The target is a DUF5110 domain-containing protein from Dysgonomonas sp.

Target sequence: MEDDWYEADVTYSNSNTGTKSKYTLVIRVFDDRVVEINFGNGSVHAGQNNNGYTYSGGDLTFYQNKQGKIIGADTTVRVYRNGRYEYYYVEL

Starting minibinder: SKKERLLRLFEELFRRYRDKLSREARGFVMIYHAMIEEGDLSVEDFAEQAERLLDSGRFDSPEFREVFSELLRFAQ

Predicted structure:
Amino acid sequence: MEDDWYEADVTYSNSNTGTKSKYTLVIRVFDDRVVEINFGNGSVHAGQNNNGYTYSGGDLTFYQNKQGKIIGADTTVRVYRNGRYEYYYVEL
Amino acid sequence: SKKERLLRLFEELFRRYRDKLSREARGFVMIYHAMIEEGDLSVEDFAEQAERLLDSGRFDSPEFREVFSELLRFAQ
């Protein structure tokens, strides 16, 4: 998948509430991994300059039709901060 | 372990039913999988939530009901 920014469906939950919310957000793909999720006024990203959080996951799984054409991709990103996990299911 | 076997069942059912589940239902499946894997949700607590989800009728498709019914049966 090309390294670029994509509009994606994102389902969010955290360990504290058990509720799940769905958004359309802009995300960044690098090397077949979701490496950034943008929330308008901020983002979470993979990298060493994380402001008190750990970003893990994001490796894309690709889905193919019977002809071998890629028809979708998804991943789950996990962000640990403030003693809690935040979960982002990203579908492209 | 029971946890690891449950997670493998999640993965098998998701692969089988993915394209017949709604986008929202796919998100529920995969977030529950992640929460159980990280230990944020016990197998027992998942079973309680799955039962409530099935009883609520929120995702009243045959595929969703099959996926969560199999997961619930295993988790109990």

All structures and binding outcomes here are predictions from computer models, not measurements.

What does F28E, in the binder's second helix, do?

Result: It outperforms the starting design in silico and becomes the baseline. The phenylalanine lies against target K20, and glutamate keeps that contact while adding a salt bridge. A polar side chain may suit this spot beside a lysine better than an aromatic ring. Other contacts appear too, including binder F14 with target Y63 and binder E24 with target K22, so the gain need not come from the salt bridge.

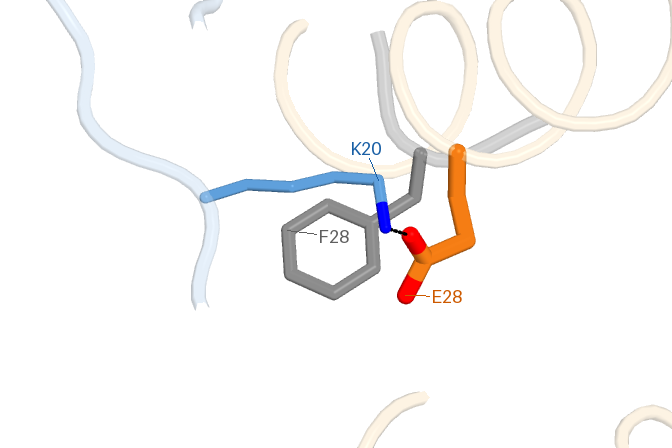
F28E beside target K20, with the old side chain in gray, the new one in orange and the target in blue. Each close-up shows one of several predicted models, with close polar atoms joined by dashes; some don't hold up in repeat predictions, and the text doesn't count them.

How does F14L fare in the first helix?

Result: The design ranks lower, so F14 stays. The phenylalanine rests against target Y63, whereas leucine makes no lasting contact with the target. The smaller side chain probably lacks the reach and flat face to meet the tyrosine. Binder R18 picks up salt bridges to target D74 and E91, but they evidently do not compensate.

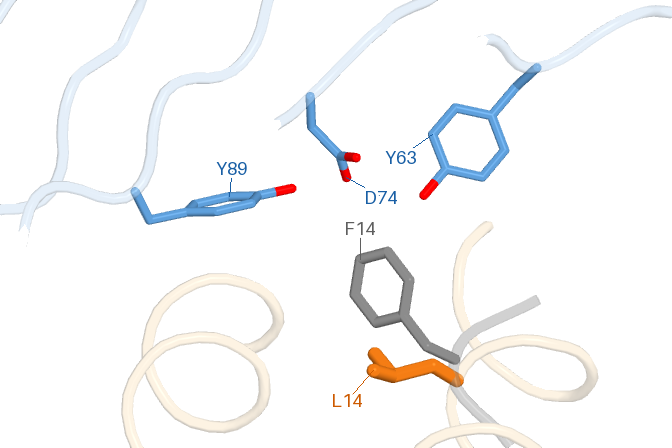
F14L with target Y63, D74 and Y89.

What about L53V, in the third helix?

Result: The prediction is essentially unchanged, and the baseline keeps L53. Neither leucine nor valine is in steady contact with the target, which probably explains why shortening this side chain matters so little.

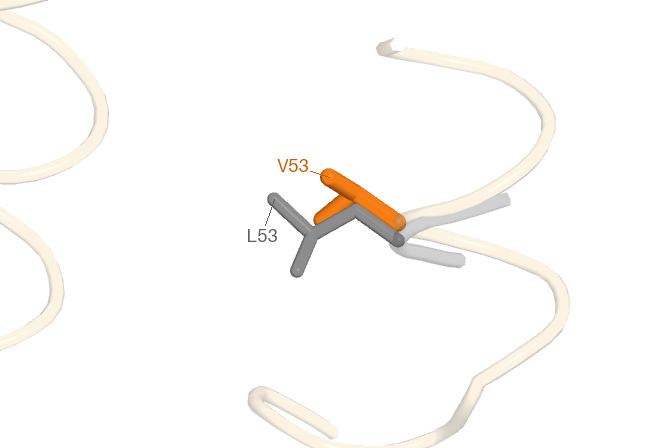
L53V, with no target residue near enough to be drawn.

What happens with G27A, in the second helix?

Result: Alanine is predicted to stabilize the complex and joins the baseline. Glycine only grazes target T11, K20 and Y89, while the added methyl group settles against T11 and Y89. It plausibly fills a small gap, and alanine also favors a helix more than glycine does. Next door, binder E28 stops packing against target K20 but keeps its salt bridge.

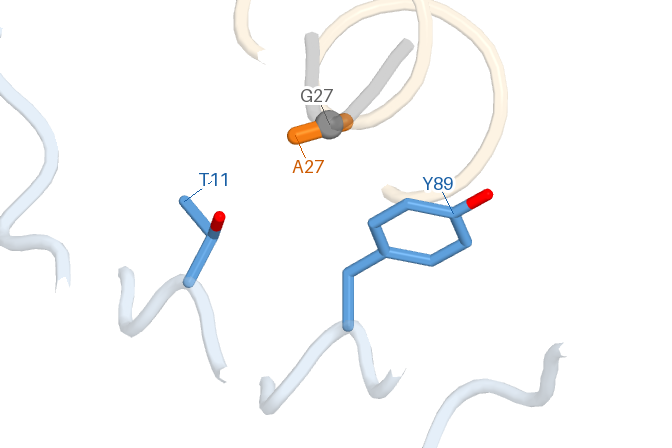
G27A with target T11 and Y89.

How does the neighboring substitution R26M compare?

Result: It underperforms by a wide margin in silico and is dropped. Arginine does two jobs here, lying along target Y89 and forming a salt bridge with target E91. Methionine manages only the first. Binder R18 pairs with E91 instead, yet the design still suffers, suggesting that the charge is most useful when it comes from position 26. Binder A34 also loses touch with target T76.

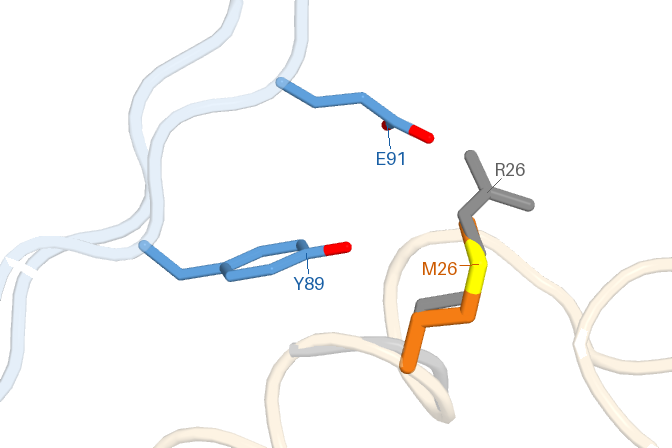
R26M with target Y89 and E91.

What does F14I/R23P/E28R do across the first two helices?

Result: The combination is computed to be strongly unfavorable, and the baseline stands. Isoleucine hardly reaches target Y63. Proline gives up the arginine's salt bridge to target D9 and most of its contact with target K22. Arginine at 28 loses the salt bridge to target K20, brings a like charge to that region and only brushes target T19. Any of these could hurt, and their shares cannot be separated.

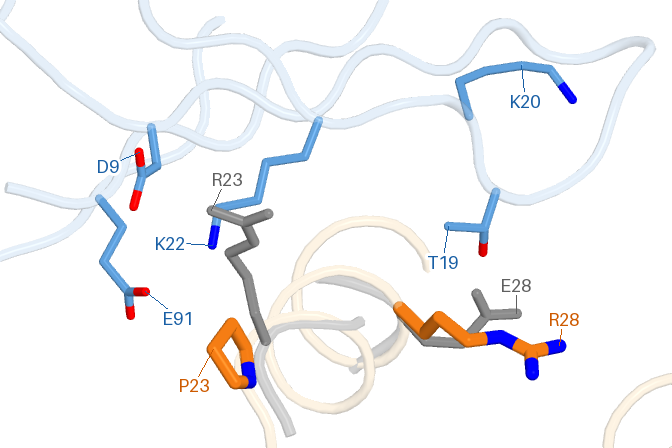
R23P and E28R with target D9, T19, K20, K22 and E91.

And M30K/I31M/D40F, in the second helix and the loop after it?

Result: This design comes out far behind in the prediction and is discarded. Lysine still lies against target Y89, though it puts a charge where methionine offered a nonpolar surface. Isoleucine 31 spans target S13, K20, Y87 and Y89, and methionine retains only S13 and Y87. Phenylalanine at 40 still meets target Y85 but cannot reproduce the aspartate's salt bridge to target R78 or hydrogen bond to Y87. The cost may come from several of these changes.

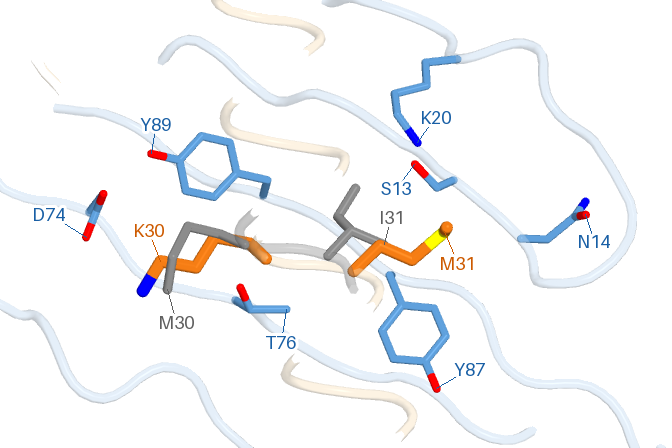
I31M and M30K with target S13, N14, K20, D74, T76, Y87 and Y89.

Does R18L, in the first helix, make a difference?

Result: The design ranks about level with the baseline, which keeps R18. Both side chains rest on target Y63. Arginine has a hydrocarbon stretch below its charged tip, and leucine seems able to provide a similar contact without the charge.

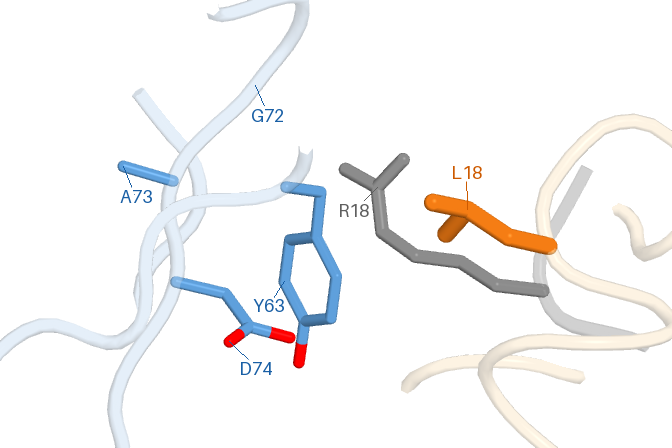
R18L with target Y63, G72, A73 and D74.

Where does A34M/D40V/R58Q land?

Result: The trio is predicted to destabilize the complex and is not kept. In the second helix, methionine adds target S56, V77 and R78 to the alanine's contacts with T76 and Y87. In the loop, valine keeps target Y85 but forfeits the aspartate's polar bonds to R78 and Y87. Loop position 58 has no steady contact either way. The lost bonds may outweigh the broader packing, or methionine may fit poorly.

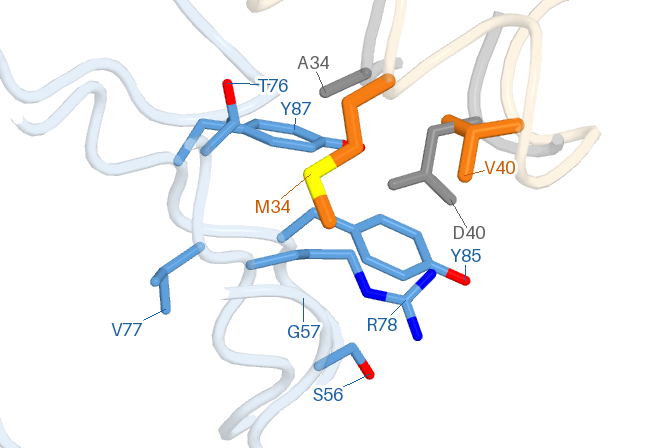
A34M and D40V with target S56, G57, T76, V77, R78, Y85 and Y87.

What comes of A34T/E38M/L41I, in the second helix and the following loop?

Result: It comes out ahead in the prediction, and all three substitutions enter the baseline. Threonine preserves the alanine's packing with target T76 and Y87 and adds a hydrogen bond to T76. Methionine lies against target S56 and R78, where glutamate touched R78 and Y87. Position 41 stays clear of the target. The hydrogen bond and the methionine's packing are both plausible contributors, but neither is tested alone.

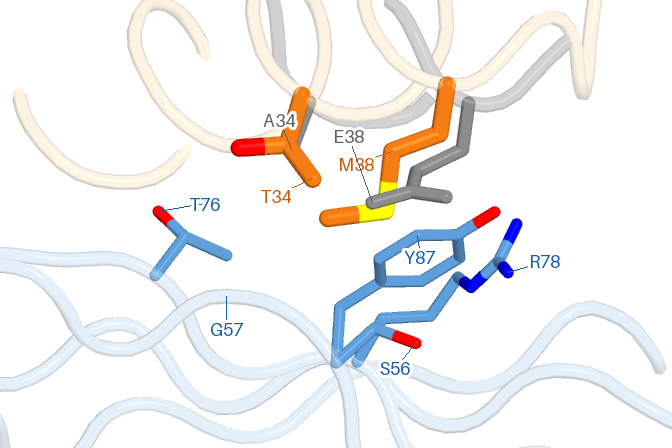
E38M and A34T with target S56, G57, T76, R78 and Y87.

How does R15Q/R26Q/M30I, spanning the first two helices, perform?

Result: It ranks much lower, leaving the baseline as it is. Glutamine at 15 loses the arginine's contact with target Y63, and binder F14 comes away from that tyrosine too. Positions 26 and 30 both still meet target Y89, but the salt bridge from 26 to target E91 is gone. Weakening two patches at once may explain the size of the drop.

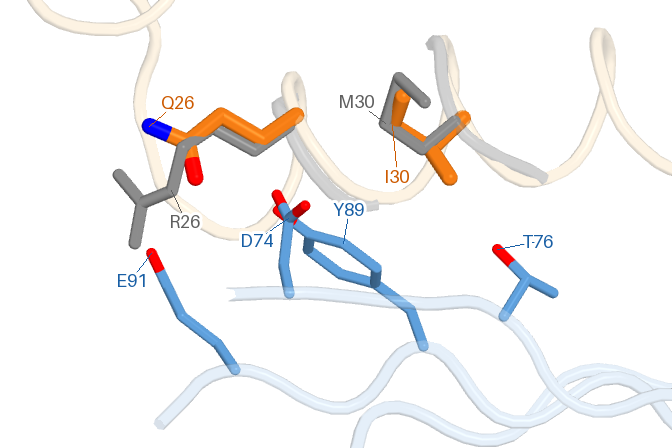
R26Q and M30I with target D74, T76, Y89 and E91.

What does the loop substitution R58Q do by itself?

Result: The computed outcome hardly moves, and R58 remains. In this baseline the arginine sits near the like charge of target K20, while glutamine makes no steady contact. Removing that pairing brings no evident benefit, so any repulsion is probably weak.

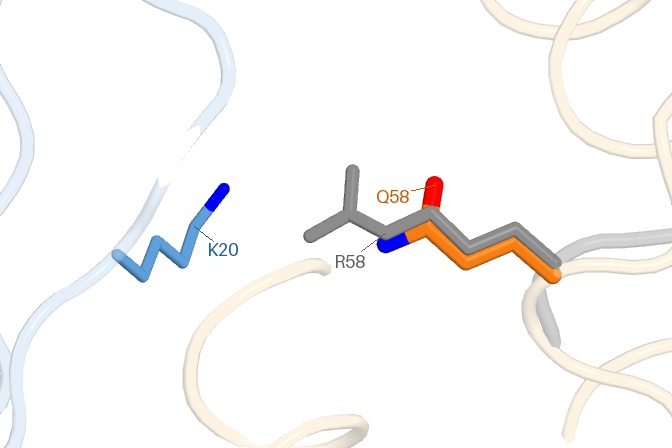
R58Q with target K20.

How does the loop respond to D40E?

Result: Glutamate is computed to be unfavorable, so aspartate stays. The longer side chain still touches target Y85 and hydrogen-bonds to target Y87, but it loses both the packing and the salt bridge with target R78. The charge is the same, which points to geometry: one extra methylene seems to carry the carboxylate out of position.

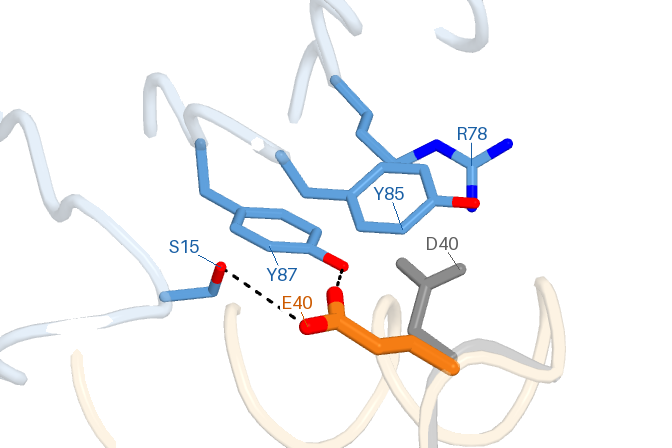
D40E with target S15, R78, Y85 and Y87.

What is the effect of R26Q alone?

Result: It underperforms the baseline in silico and is set aside. Like methionine before it, glutamine keeps the contact with target Y89 but has no charge to pair with target E91. Binder R18 and R23 both take up salt bridges to E91, and R23 lets go of target K22 and the backbone of target V10 and Y23. Arginine at 26 may therefore also leave R23 free for its own partners.

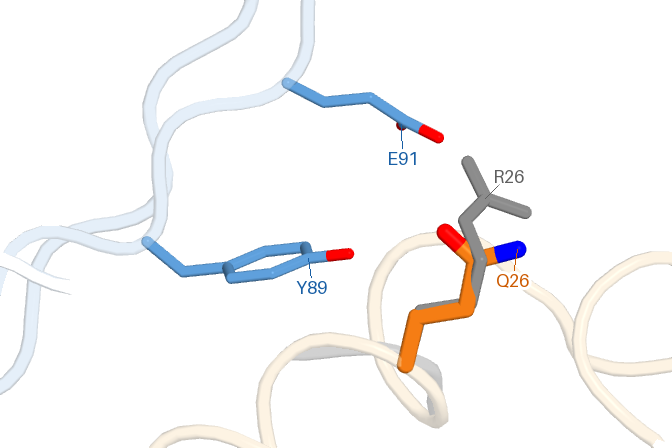
R26Q with target Y89 and E91.

What about R18L/D40N/R58F, in the first helix and two loops?

Result: The design falls behind in the prediction, and none of the three is adopted. Leucine again rests on target Y63, and phenylalanine finds no steady partner. Asparagine keeps target Y85 and Y87 but trades the salt bridge to target R78 for a hydrogen bond. Since R18L and another change at 58 made little difference alone, the lost charge at 40 is the likeliest cause, though it is not isolated.

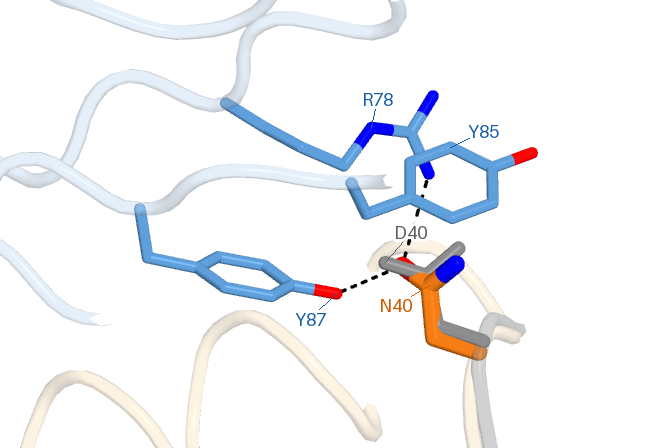
D40N with target R78, Y85 and Y87.

Does R58K shift the prediction?

Result: It ranks about the same, so the baseline retains arginine. Lysine hydrogen-bonds to the backbone of target G18, replacing the arginine's close approach to target K20. A bond between two loops may be too flexible and exposed to water to add much.

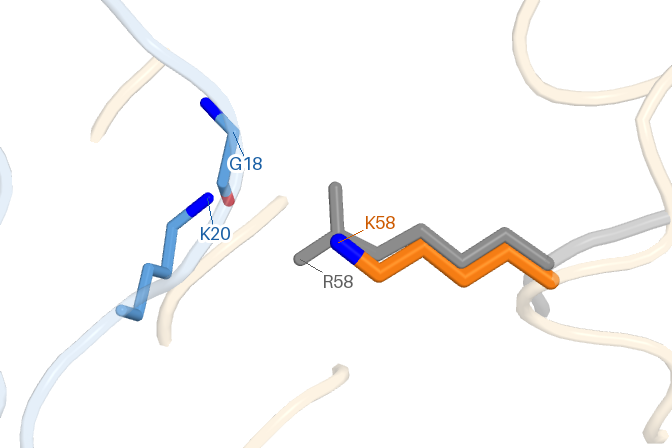
R58K with target G18 and K20.

What happens with E28S, in the second helix?

Result: Serine performs on a par with glutamate in silico, and E28 is kept. The salt bridge to target K20 disappears, while the residue gains a backbone hydrogen bond to target N16 and binder A27 moves against K20. These contacts may compensate, or the earlier gain from F28E may owe more to removing phenylalanine than to adding a charge.

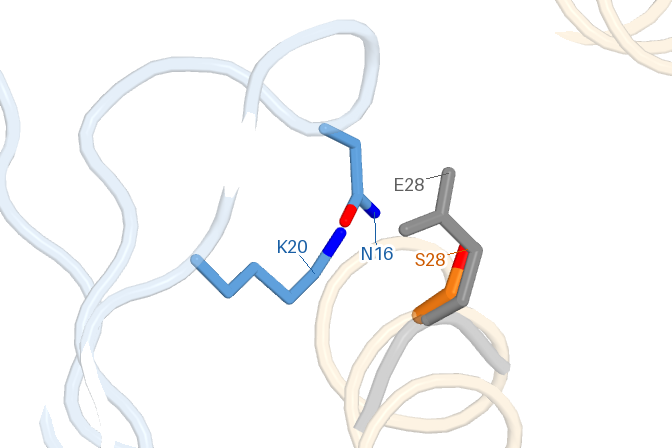
E28S with target N16 and K20.

The best design carries G27A/F28E/A34T/E38M/L41I. It ranks far higher than the start, and its interface is predicted with confidence.

Final sequence: SKKERLLRLFEELFRRYRDKLSREARAEVMIYHTMIEMGDISVEDFAEQAERLLDSGRFDSPEFREVFSELLRFAQ

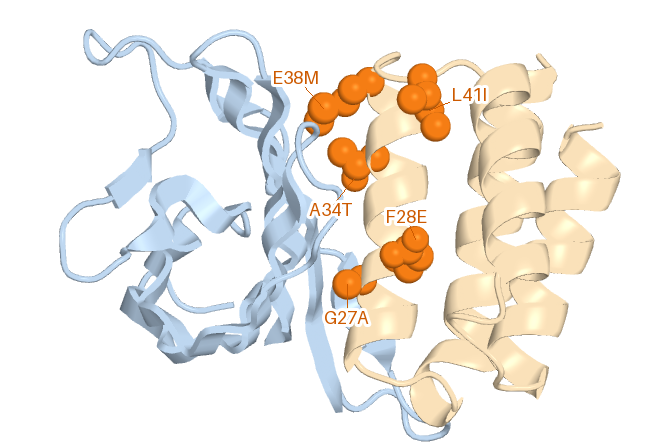
The final complex, with the target in pale blue, the binder in pale orange and the side chains that differ from the start as orange spheres.

The predictions favor a binder that lays its second helix across the target's strands, covering target Y87 and Y89 with nonpolar side chains: a small alanine at 27, then M30, I31 and M35. Further along, binder T34 hydrogen-bonds to target T76 and binder M38 covers target S56 and R78, though these two are supported only as a group with I41. From the first helix, binder F14 is preferred over leucine against target Y63, with binder R15 and R18 alongside.

Around this patch, the models favor well-placed charges. Binder 26 wants arginine to reach target E91, and binder 40 wants aspartate to engage target R78 and Y87 together. Binder R23 pairs with target D9, though it is only replaced in combination. At binder 28, near target K20, a polar residue is favored, with glutamate and serine doing about equally well.

The changes to avoid, by these predictions, are neutralizing binder 26, shrinking 14, returning to glycine at 27, and lengthening or probably neutralizing 40. Binder positions 18, 53 and 58 tolerate the single substitutions tried but show no computed gain from them.